The target is a PDZ domain-containing protein from an unclassified Colwellia.

Target sequence: MQYRKKLVILLFVLFSVNSFAGDKKIKIGVTWDYTASGFFSPEVDELIVNKVIANSPAEKAGLKVGDKVLSLEGCNIPGCPASKVKGYLKSDSGTELHLVIENNKGVVENLMITVG

Starting minibinder sequence: SELEELKEEYREKIENFAEMVAEEIEESEEEDEEIILLKEKFKIFKRYFEKFLNAKSEEEMEKELAELMEIDQILHQILFARLNKYDFEKNQ

Predicted complex (target, then binder):
């Protein structure tokens, strides 16, 4: 059984700015850099803050560019299934998301994002 | 059988992943280039999943699984990229 040795990464960087019909509030306000491994049910290896939108729930919680997520809702990273991470980050408005992060100084912090 | 046990190792994971892709397609409000690509690749993924389930040898099963794994990577990249786009688009 040799399924795991062939990882072909077709690198595509596609950023699309689409017009949209809503003025909905920012849910979290973060773009993520992430890596994951495994097929069909990949596990997140790293989840790092790439961008924080000004006046967003993420900024209000104290999340900063470069913060490395160690746990999301008690799901440890590395190891958390990508499907769980996606589900948590798509939580309904008013949800309190609990994060454990390591900042760029190596300090571990507990943060809470209230989804907007 | 040993073949069916090997298939079962993957079957539930592939079914759960397929459900996640189907949900993203159903939830999308606009059919942009990413959703069009997602639908196209998902059709191919479903075709290879059927072939995987119907494989009559380990060699045949592994061949179809390799195809599923290649498409899986593309589908996952699209699914996660849309998460970043979701927040950014609503902040325009």
């Amino acid at each position: 059984m040799q399924y795991r040795k062939k990882l072909v990464i077709l690198l595509f960087v596609l950023f699309s700015v689409n017009s949209f019909a809503g003025d909905k509030k920012i849910k979290i306000g973060v773009t993520w850099d992430y890596t994951a491994s495994g097929f069909f049910s990949p596990e997140v290896d790293e989840l790092i803050v790439n961008k924080v939108i000004a006046n967003s729930p993420a900024e209000k919680a104290g999340l900063k560019v470069g913060d490395k997520v160690l746990s999301l809702e008690g799901c440890n990273i590395p190891g958390c299934p990508a499907s769980k991470v996606k589900g948590y980050l798509k939580s309904d408005s008013g949800t309190e998301l609990h994060l454990v992060i390591e900042n760029n100084k190596g300090v571990v912090e507990n943060l809470m994002i209230t989804v907007g | 059988s040993e073949l069916e046990e090997l298939k079962e190792e993957y079957r539930e994971k592939i079914e759960n992943f397929a459900e996640m892709v189907a949900e993203e397609i159903e939830e999308s409000e606009e059919e942009d280039e990413e959703i069009i690509l997602l639908k196209e690749k998902f059709k191919i993924f479903k075709r290879y999943f059927e072939k995987f389930l119907n494989a009559k040898s380990e060699e045949e099963m592994e061949k179809e699984l390799a195809e599923l794994m290649e498409i899986d990577q593309i589908l996952h990249q699209i699914l996660f990229a849309r998460l970043n786009k979701y927040d950014f688009e609503k902040n325009q």

All structures and binding effects described here are computed, and none has been measured.

Trial 1 changes Leu65 to Met and Leu68 to Trp in the starting design, the first template. Both leucines lie in the binder's third helix and pack on target Phe40. Owing to these substitutions, the complex is predicted to weaken, and the template is kept. Both new residues still touch Phe40, but the binder shifts and its Tyr10 loses that contact. The larger side chains may crowd the pocket around the ring.

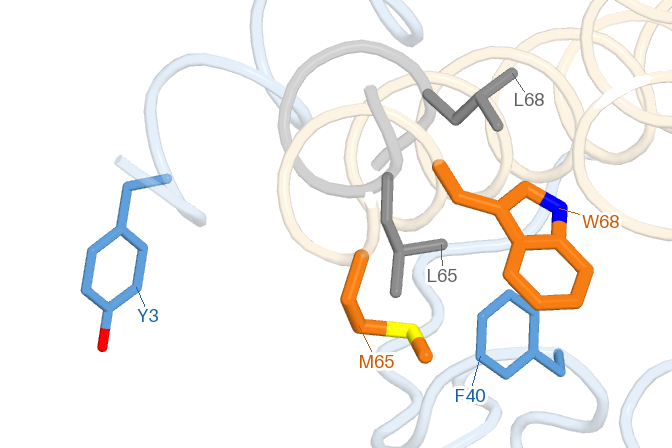
Leu65 to Met and Leu68 to Trp near target Phe40, with old side chains gray, new ones orange and target residues blue. In every panel, a dashed line is a polar contact in that particular model; the text counts only contacts that most of the models share.

Trial 2 changes Asp87 to Thr, late in the third helix, where the aspartate packs on target Ile28 and hydrogen-bonds to the backbone from Lys27 to Gly29. According to the structural model, this increases binding, and the variant becomes the template. Thr87 pairs its backbone with target Gly29 and Val30, hydrogen-bonds to Trp32 and packs on Leu89, while binder Phe88 gains a backbone bond to Val30. A small, uncharged side chain probably fits better against this partly hydrophobic strand.

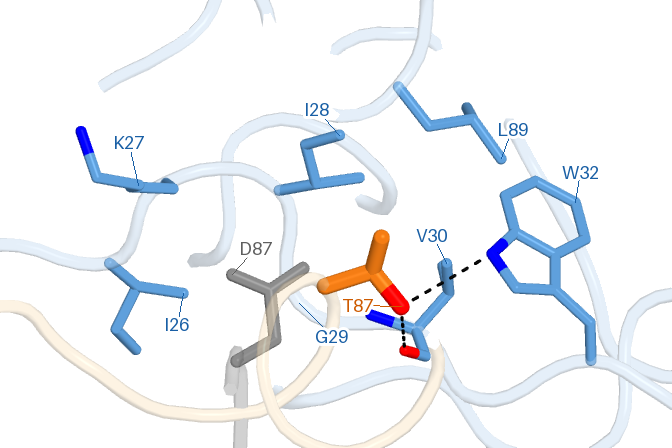
Asp87 to Thr beside target Ile28, Gly29, Val30, Trp32 and Leu89.

Trial 3 changes the neighboring Phe88 to Glu. Besides its backbone bond, the phenylalanine packs on target Val30, Thr31, Lys51 and Ile53. The substitution has little effect on predicted binding and is not adopted. Glu88 keeps the backbone bond and forms a salt bridge with Lys51, which may offset the loss of the ring.

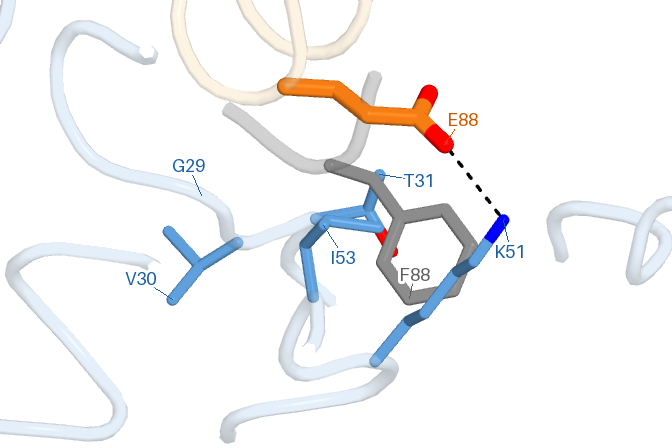
Phe88 to Glu beside target Val30, Thr31, Lys51 and Ile53.

Trial 4 changes Asn84 to Leu and Tyr86 to Ala, both in the third helix. Asn84 packs on target Thr31 and Trp32 and hydrogen-bonds to the Trp32 backbone, while Tyr86 lies against target Lys27 and Lys90. Given this pair, the binder is expected to bind much worse, so the template stands. The pose moves, Leu84 meets target Leu11 instead, and Ala86 only grazes Lys27. Leucine's side chain cannot hydrogen-bond, a plausible cause, though the two effects cannot be separated.

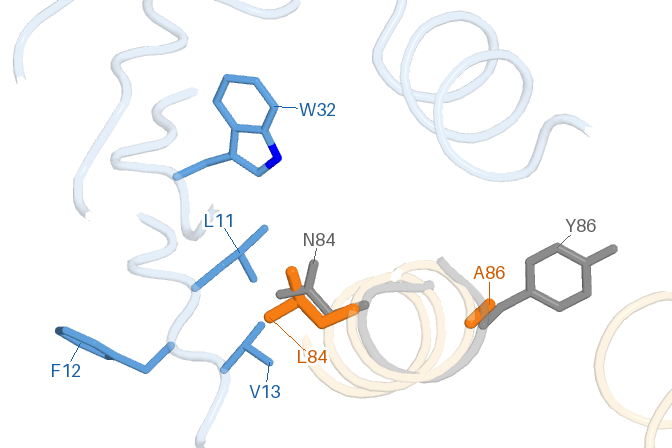
Asn84 to Leu and Tyr86 to Ala, with the old binder laid onto the new pose and target Leu11 and Trp32 drawn.

Trial 5 changes Tyr86 to Glu and Asn91 to Gln. The tyrosine touches target Lys27 and Lys90, and Asn91, in the binder's tail, packs on Lys27 and pairs with the Lys25 backbone. With these substitutions the modelled complex weakens, and neither is kept. Glu86 forms a salt bridge with Lys90, but the binder shifts and Gln91 finds no lasting contact. The new charge pair apparently does not make up for the loosened tail.

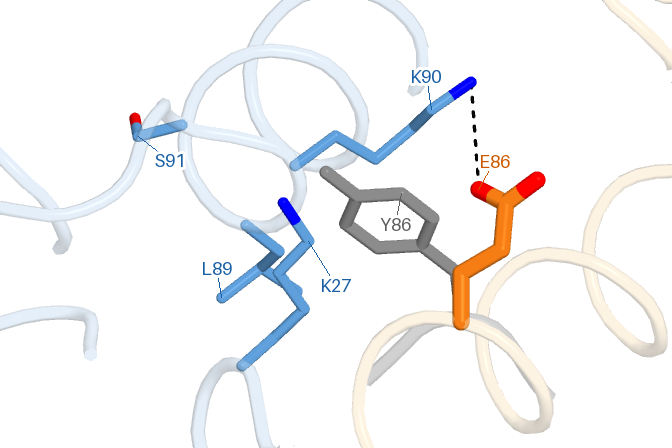
Tyr86 to Glu near target Lys27 and Lys90.

Trial 6 changes Asn84 to Gln and Thr87 to Leu. Both original residues hold the target strand that runs from Val30 to Trp32. The structural model indicates decreased binding, leaving the template unchanged. Gln84 retains the bond to the Trp32 backbone, and Leu87 packs on target Ile28 and Leu89, but the hydrogen bonds from position 87 to Val30 and Trp32 disappear. Longer side chains may hinder a close approach to the strand.

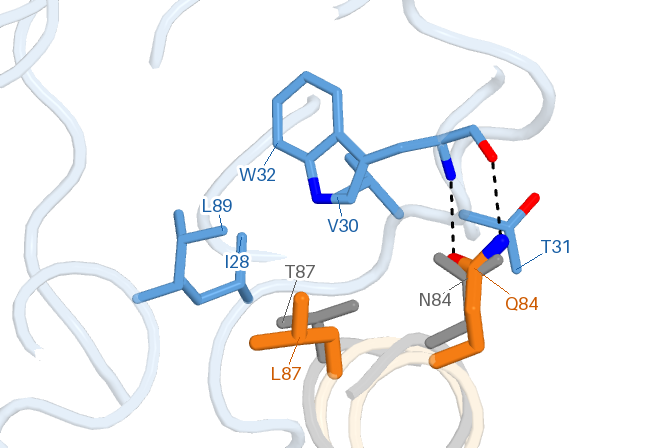
Asn84 to Gln and Thr87 to Leu beside target Ile28, Val30, Trp32 and Leu89.

Trial 7 changes Tyr10 to Asp and Phe17 to Val. Both rings belong to the first helix and pack on target Phe40. The pair sharply weakens predicted binding and is dropped. No reliable pose emerges, so new contacts cannot be assigned. Replacing two aromatics with a charge and a short side chain probably dismantles one wall of the Phe40 pocket.

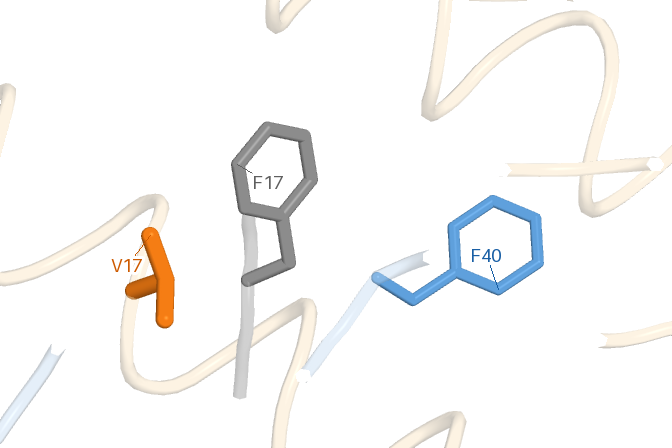
Phe17 to Val near target Phe40, with the variant laid onto the earlier design's pose.

Trial 8 changes Leu68 to Arg, at another contact with target Phe40. If the binder is given this arginine, it is predicted to bind far worse, and the template stays. Arg68 only brushes target Phe39 and Phe40, and binder Phe45, Met69 and Asp72 lose their packing on Phe40. A long, charged side chain seems to disturb the whole hydrophobic pocket.

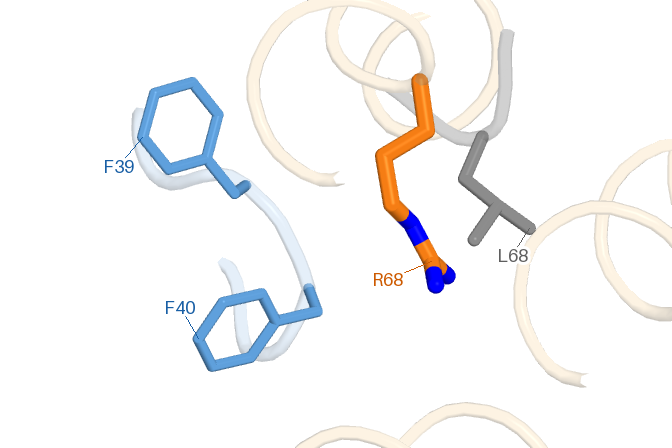
Leu68 to Arg beside target Phe39 and Phe40.

Trial 9 changes Phe80 to Trp and Tyr86 to Gln. Phe80, in the third helix, packs on target Trp32 and Tyr34, and Tyr86 on target Lys27 and Lys90. With both substitutions, the complex is predicted to hold much as before, and the template is retained. Trp80 keeps Tyr34 and trades Trp32 for target Leu47, while Gln86 hardly reaches Lys90. Both positions appear tolerant, unless opposite effects cancel.

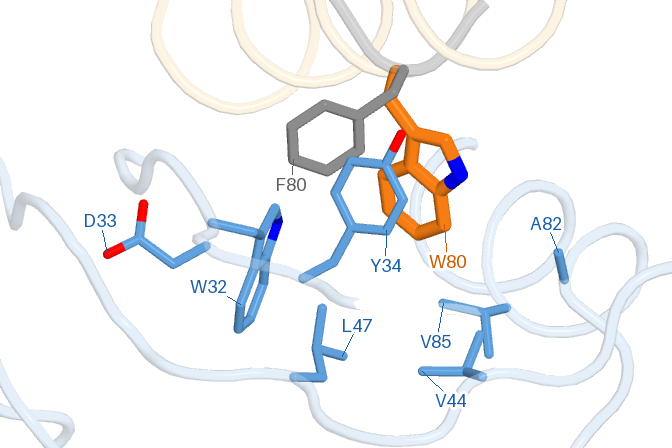
Phe80 to Trp among target Trp32, Tyr34 and Leu47.

Trial 10 changes Tyr86 to His, again at the contact with target Lys27 and Lys90. According to the structural model, binding is essentially unaffected, and the substitution is not carried forward. His86 packs on the same lysines, suggesting that a smaller ring serves equally well.

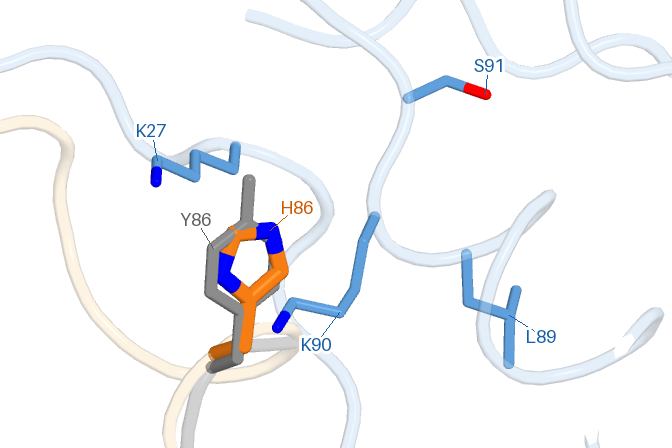
Tyr86 to His beside target Lys27 and Lys90.

Trial 11 changes Phe45 to Glu in the second helix and Leu68 to Lys in the third. Both original side chains pack on target Phe40. The substitutions greatly weaken predicted binding and are discarded. The binder cannot be placed with confidence. As with Arg68, charge probably suits this pocket poorly, and it may also unsettle the binder's own core.

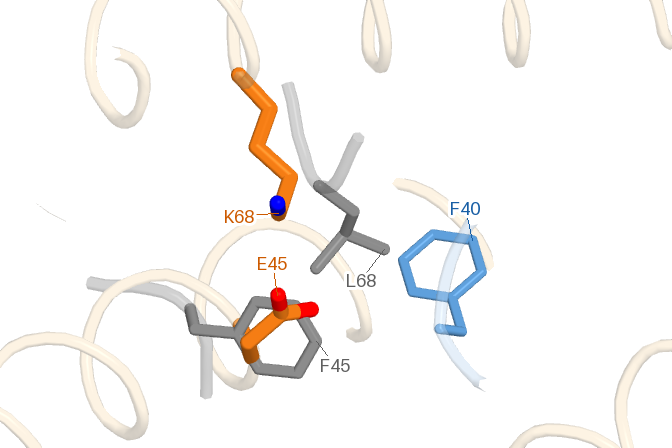
Phe45 to Glu and Leu68 to Lys near target Phe40, with the variant laid onto the earlier design's pose.

Trial 12 changes Lys13 to Asp and His76 to Leu. Lys13, in the first helix, grazes target Phe40 and Ser41, and His76, in the third, packs on target Pro42. Given these substitutions, the binder is predicted to bind better, and this variant becomes the template. Asp13 hydrogen-bonds to Ser41, and Leu76 offers Pro42 a fully nonpolar partner. Either or both could account for the gain.

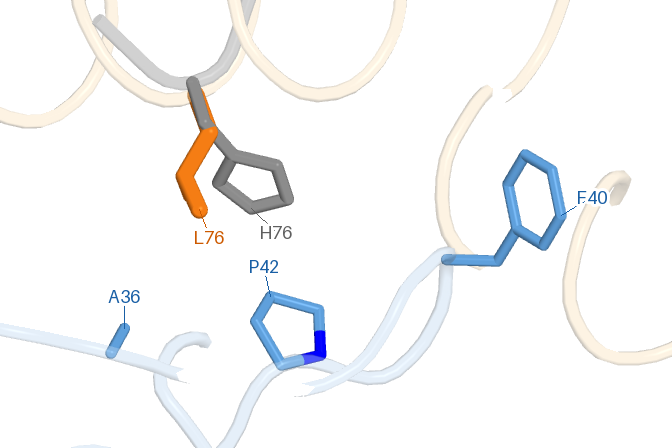
His76 to Leu near target Ala36, Phe40 and Pro42.

Trial 13 changes Met20 to Trp and Met69 to Glu. Met20, in the first helix, packs on Ser83 and Lys86 of a target helix, while Met69, in the third, packs on target Phe39 and Phe40. Owing to this pair, the complex is expected to weaken severely, so the template holds. There is no trustworthy pose to inspect. A charge beside two phenylalanines is a likely cause, but this trial alone cannot clear the tryptophan.

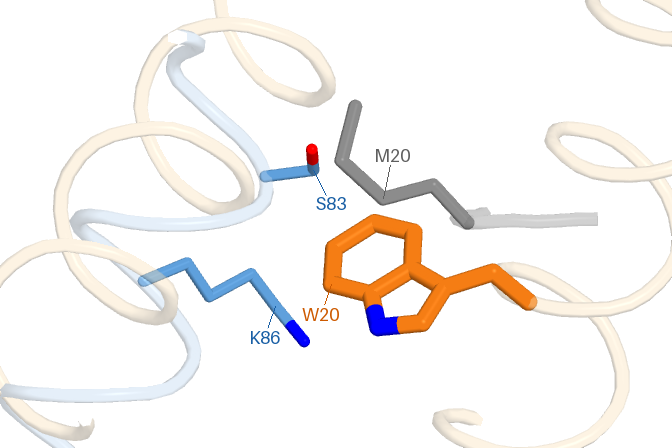
Met20 to Trp near target Ser83 and Lys86, with the variant laid onto the earlier design's pose.

Trial 14 changes Glu24 to Ile and Phe45 to Met. Glu24, in the first helix, forms salt bridges with target Lys86 and Lys90, and Phe45 touches target Phe40. The structural model shows a large decrease in binding, and the pair is set aside. The pose is uncertain. Isoleucine cannot form salt bridges and methionine lacks the aromatic ring, so either loss could be responsible.

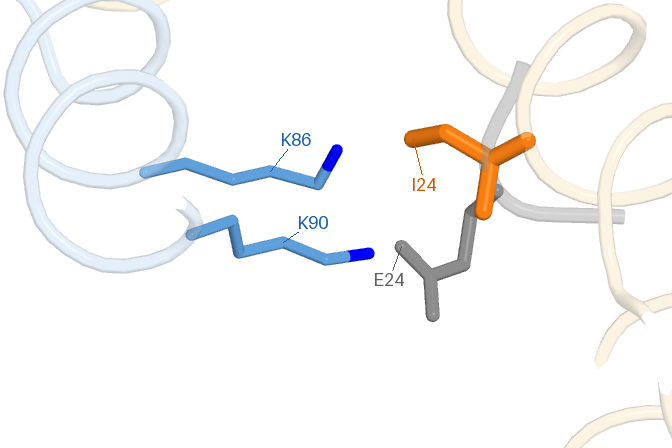
Glu24 to Ile near target Lys86 and Lys90, with the variant laid onto the earlier design's pose.

Trial 15 changes only Met69 to Glu, at the contact with target Phe39 and Phe40. The substitution drastically weakens predicted binding and is not kept. Again no dependable pose forms, so Glu69 alone is enough to explain trial 13. Burying a carboxylate against two nonpolar rings probably costs too much.

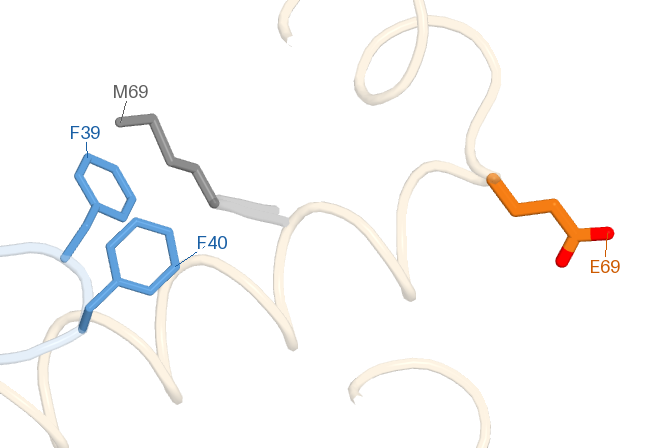
Met69 to Glu near target Phe39 and Phe40, with the variant laid onto the earlier design's pose.

Trial 16 changes Met69 to Glu together with Phe88 to Glu. Met69 touches the two target phenylalanines, and Phe88 lies on target Val30, Thr31 and Ile53. With this pair the binder is expected to bind much worse, and the template is unchanged. The model settles on no convincing arrangement. Glu88 was tolerated in trial 3, so the damage probably comes from Glu69.

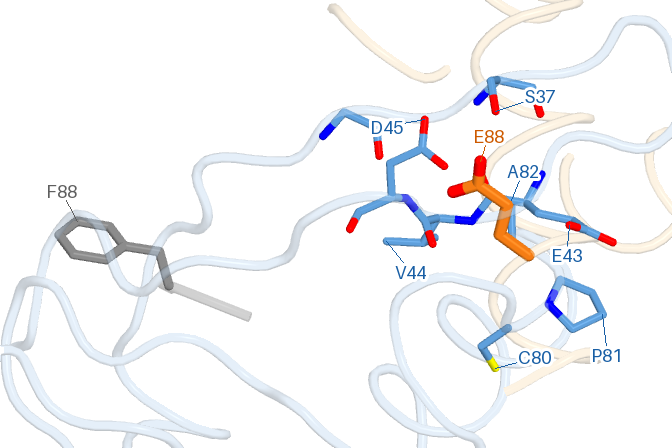
Phe88 to Glu with target Thr35, Glu43, Val44 and Asp45 drawn, the variant laid onto the earlier design's pose.

Trial 17 changes Leu79 to Met, at a third-helix position with no persistent target contact. Owing to this substitution, the modelled complex weakens greatly, and Leu79 stays. Met79 has no steady contact either, yet the binder shifts, and its Met20, Asn84 and Asn91 lose contacts with target Lys86, Trp32 and Lys25, respectively. No direct contact explains this, though the leucine may support the binder's shape.

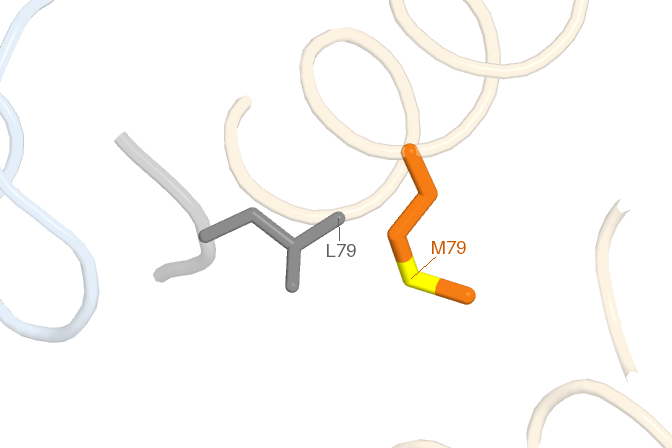
Leu79 to Met, with the old binder laid onto the new pose and no target residue close enough to draw.

Trial 18 changes Met20 to Trp and the binder's Lys90 to Ala. Met20 packs on target Ser83 and Lys86, and the lysine, in the tail, packs on target Ile26. According to the structural model, the pair increases binding, making this variant the template. Trp20 packs on target Ala82 and Lys86, and binder Glu23 replaces Glu24 in the salt bridge to Lys86. Ala90 keeps Ile26 and adds a backbone hydrogen bond to target Lys27. The broader ring may help, as may removing a positive charge near several target lysines, but neither is tested alone.

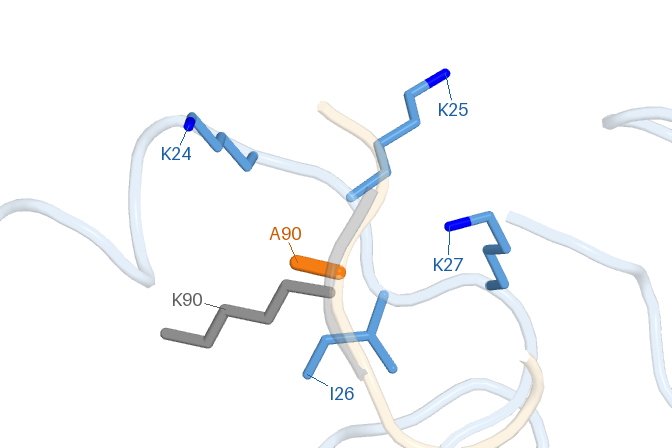
Lys90 to Ala beside target Lys24, Lys25, Ile26 and Lys27.

Trial 19 changes Gln73 to Arg and Glu89 to Lys. Gln73, in the third helix, packs on target Phe39, and Glu89, in the tail, lightly touches target Ile26 and Lys27. The substitutions have no clear effect on predicted binding and are not adopted. Both new residues make similar contacts, although the tail loses hydrogen bonds to target Lys27 and Gly116. These positions probably lie far enough toward the edge to accept a positive charge.

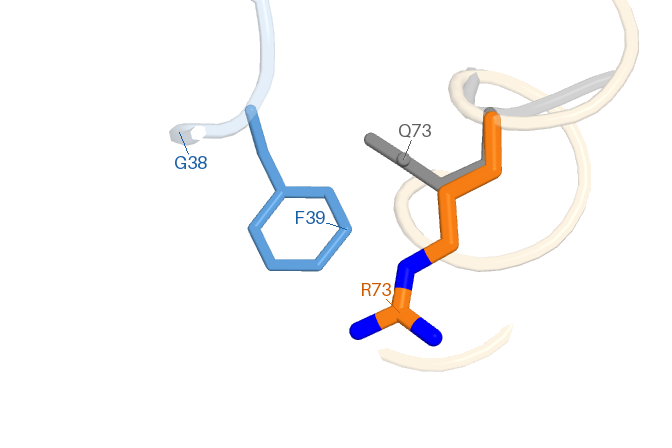
Gln73 to Arg beside target Gly38 and Phe39.

The best design is the template from trial 18, which carries Lys13 to Asp, Met20 to Trp, His76 to Leu, Asp87 to Thr and Lys90 to Ala. It is predicted to bind far better than the starting design, with a confidently modelled interface.

Final sequence: SELEELKEEYREDIENFAEWVAEEIEESEEEDEEIILLKEKFKIFKRYFEKFLNAKSEEEMEKELAELMEIDQILLQILFARLNKYTFEANQ

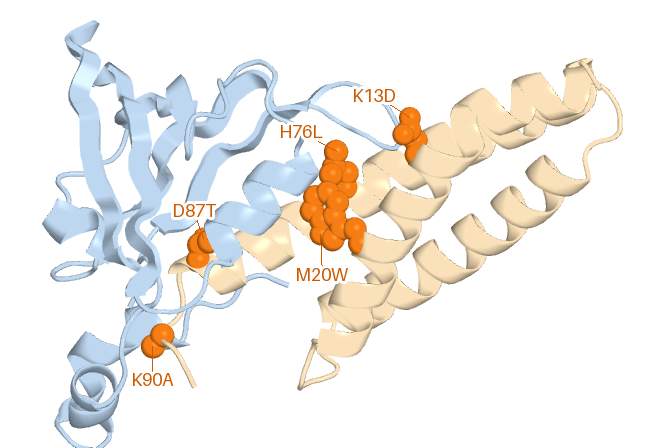
The final complex, with the target pale blue, the binder pale orange and the side chains that differ from the start shown as orange spheres.

The predictions favor a binder that encloses target Phe40 in a hydrophobic pocket, here made of Tyr10, Ile14, Phe17, Phe45, Leu65, Leu68 and Met69, with Asp72 hydrogen-bonding to the target backbone. Charge at 68 or 69 should be avoided, and the pair that adds bulk at 65 and 68 also fares worse. At the rim, Asp13 and Leu76 are favored together against target Ser41 and Pro42.

Along the target strand around Val30, the predictions favor small, neutral, hydrogen-bonding residues, Asn84 and Thr87, over longer ones. Trp20 against the target helix is favored together with Ala90 in the tail, and binder Glu23, Glu24 and Glu27 complement target Lys86 and Lys90. Binder positions 73, 80, 86, 88 and 89 tolerate some variation, whereas Leu79 is best left in place even though it has no steady contact with the target.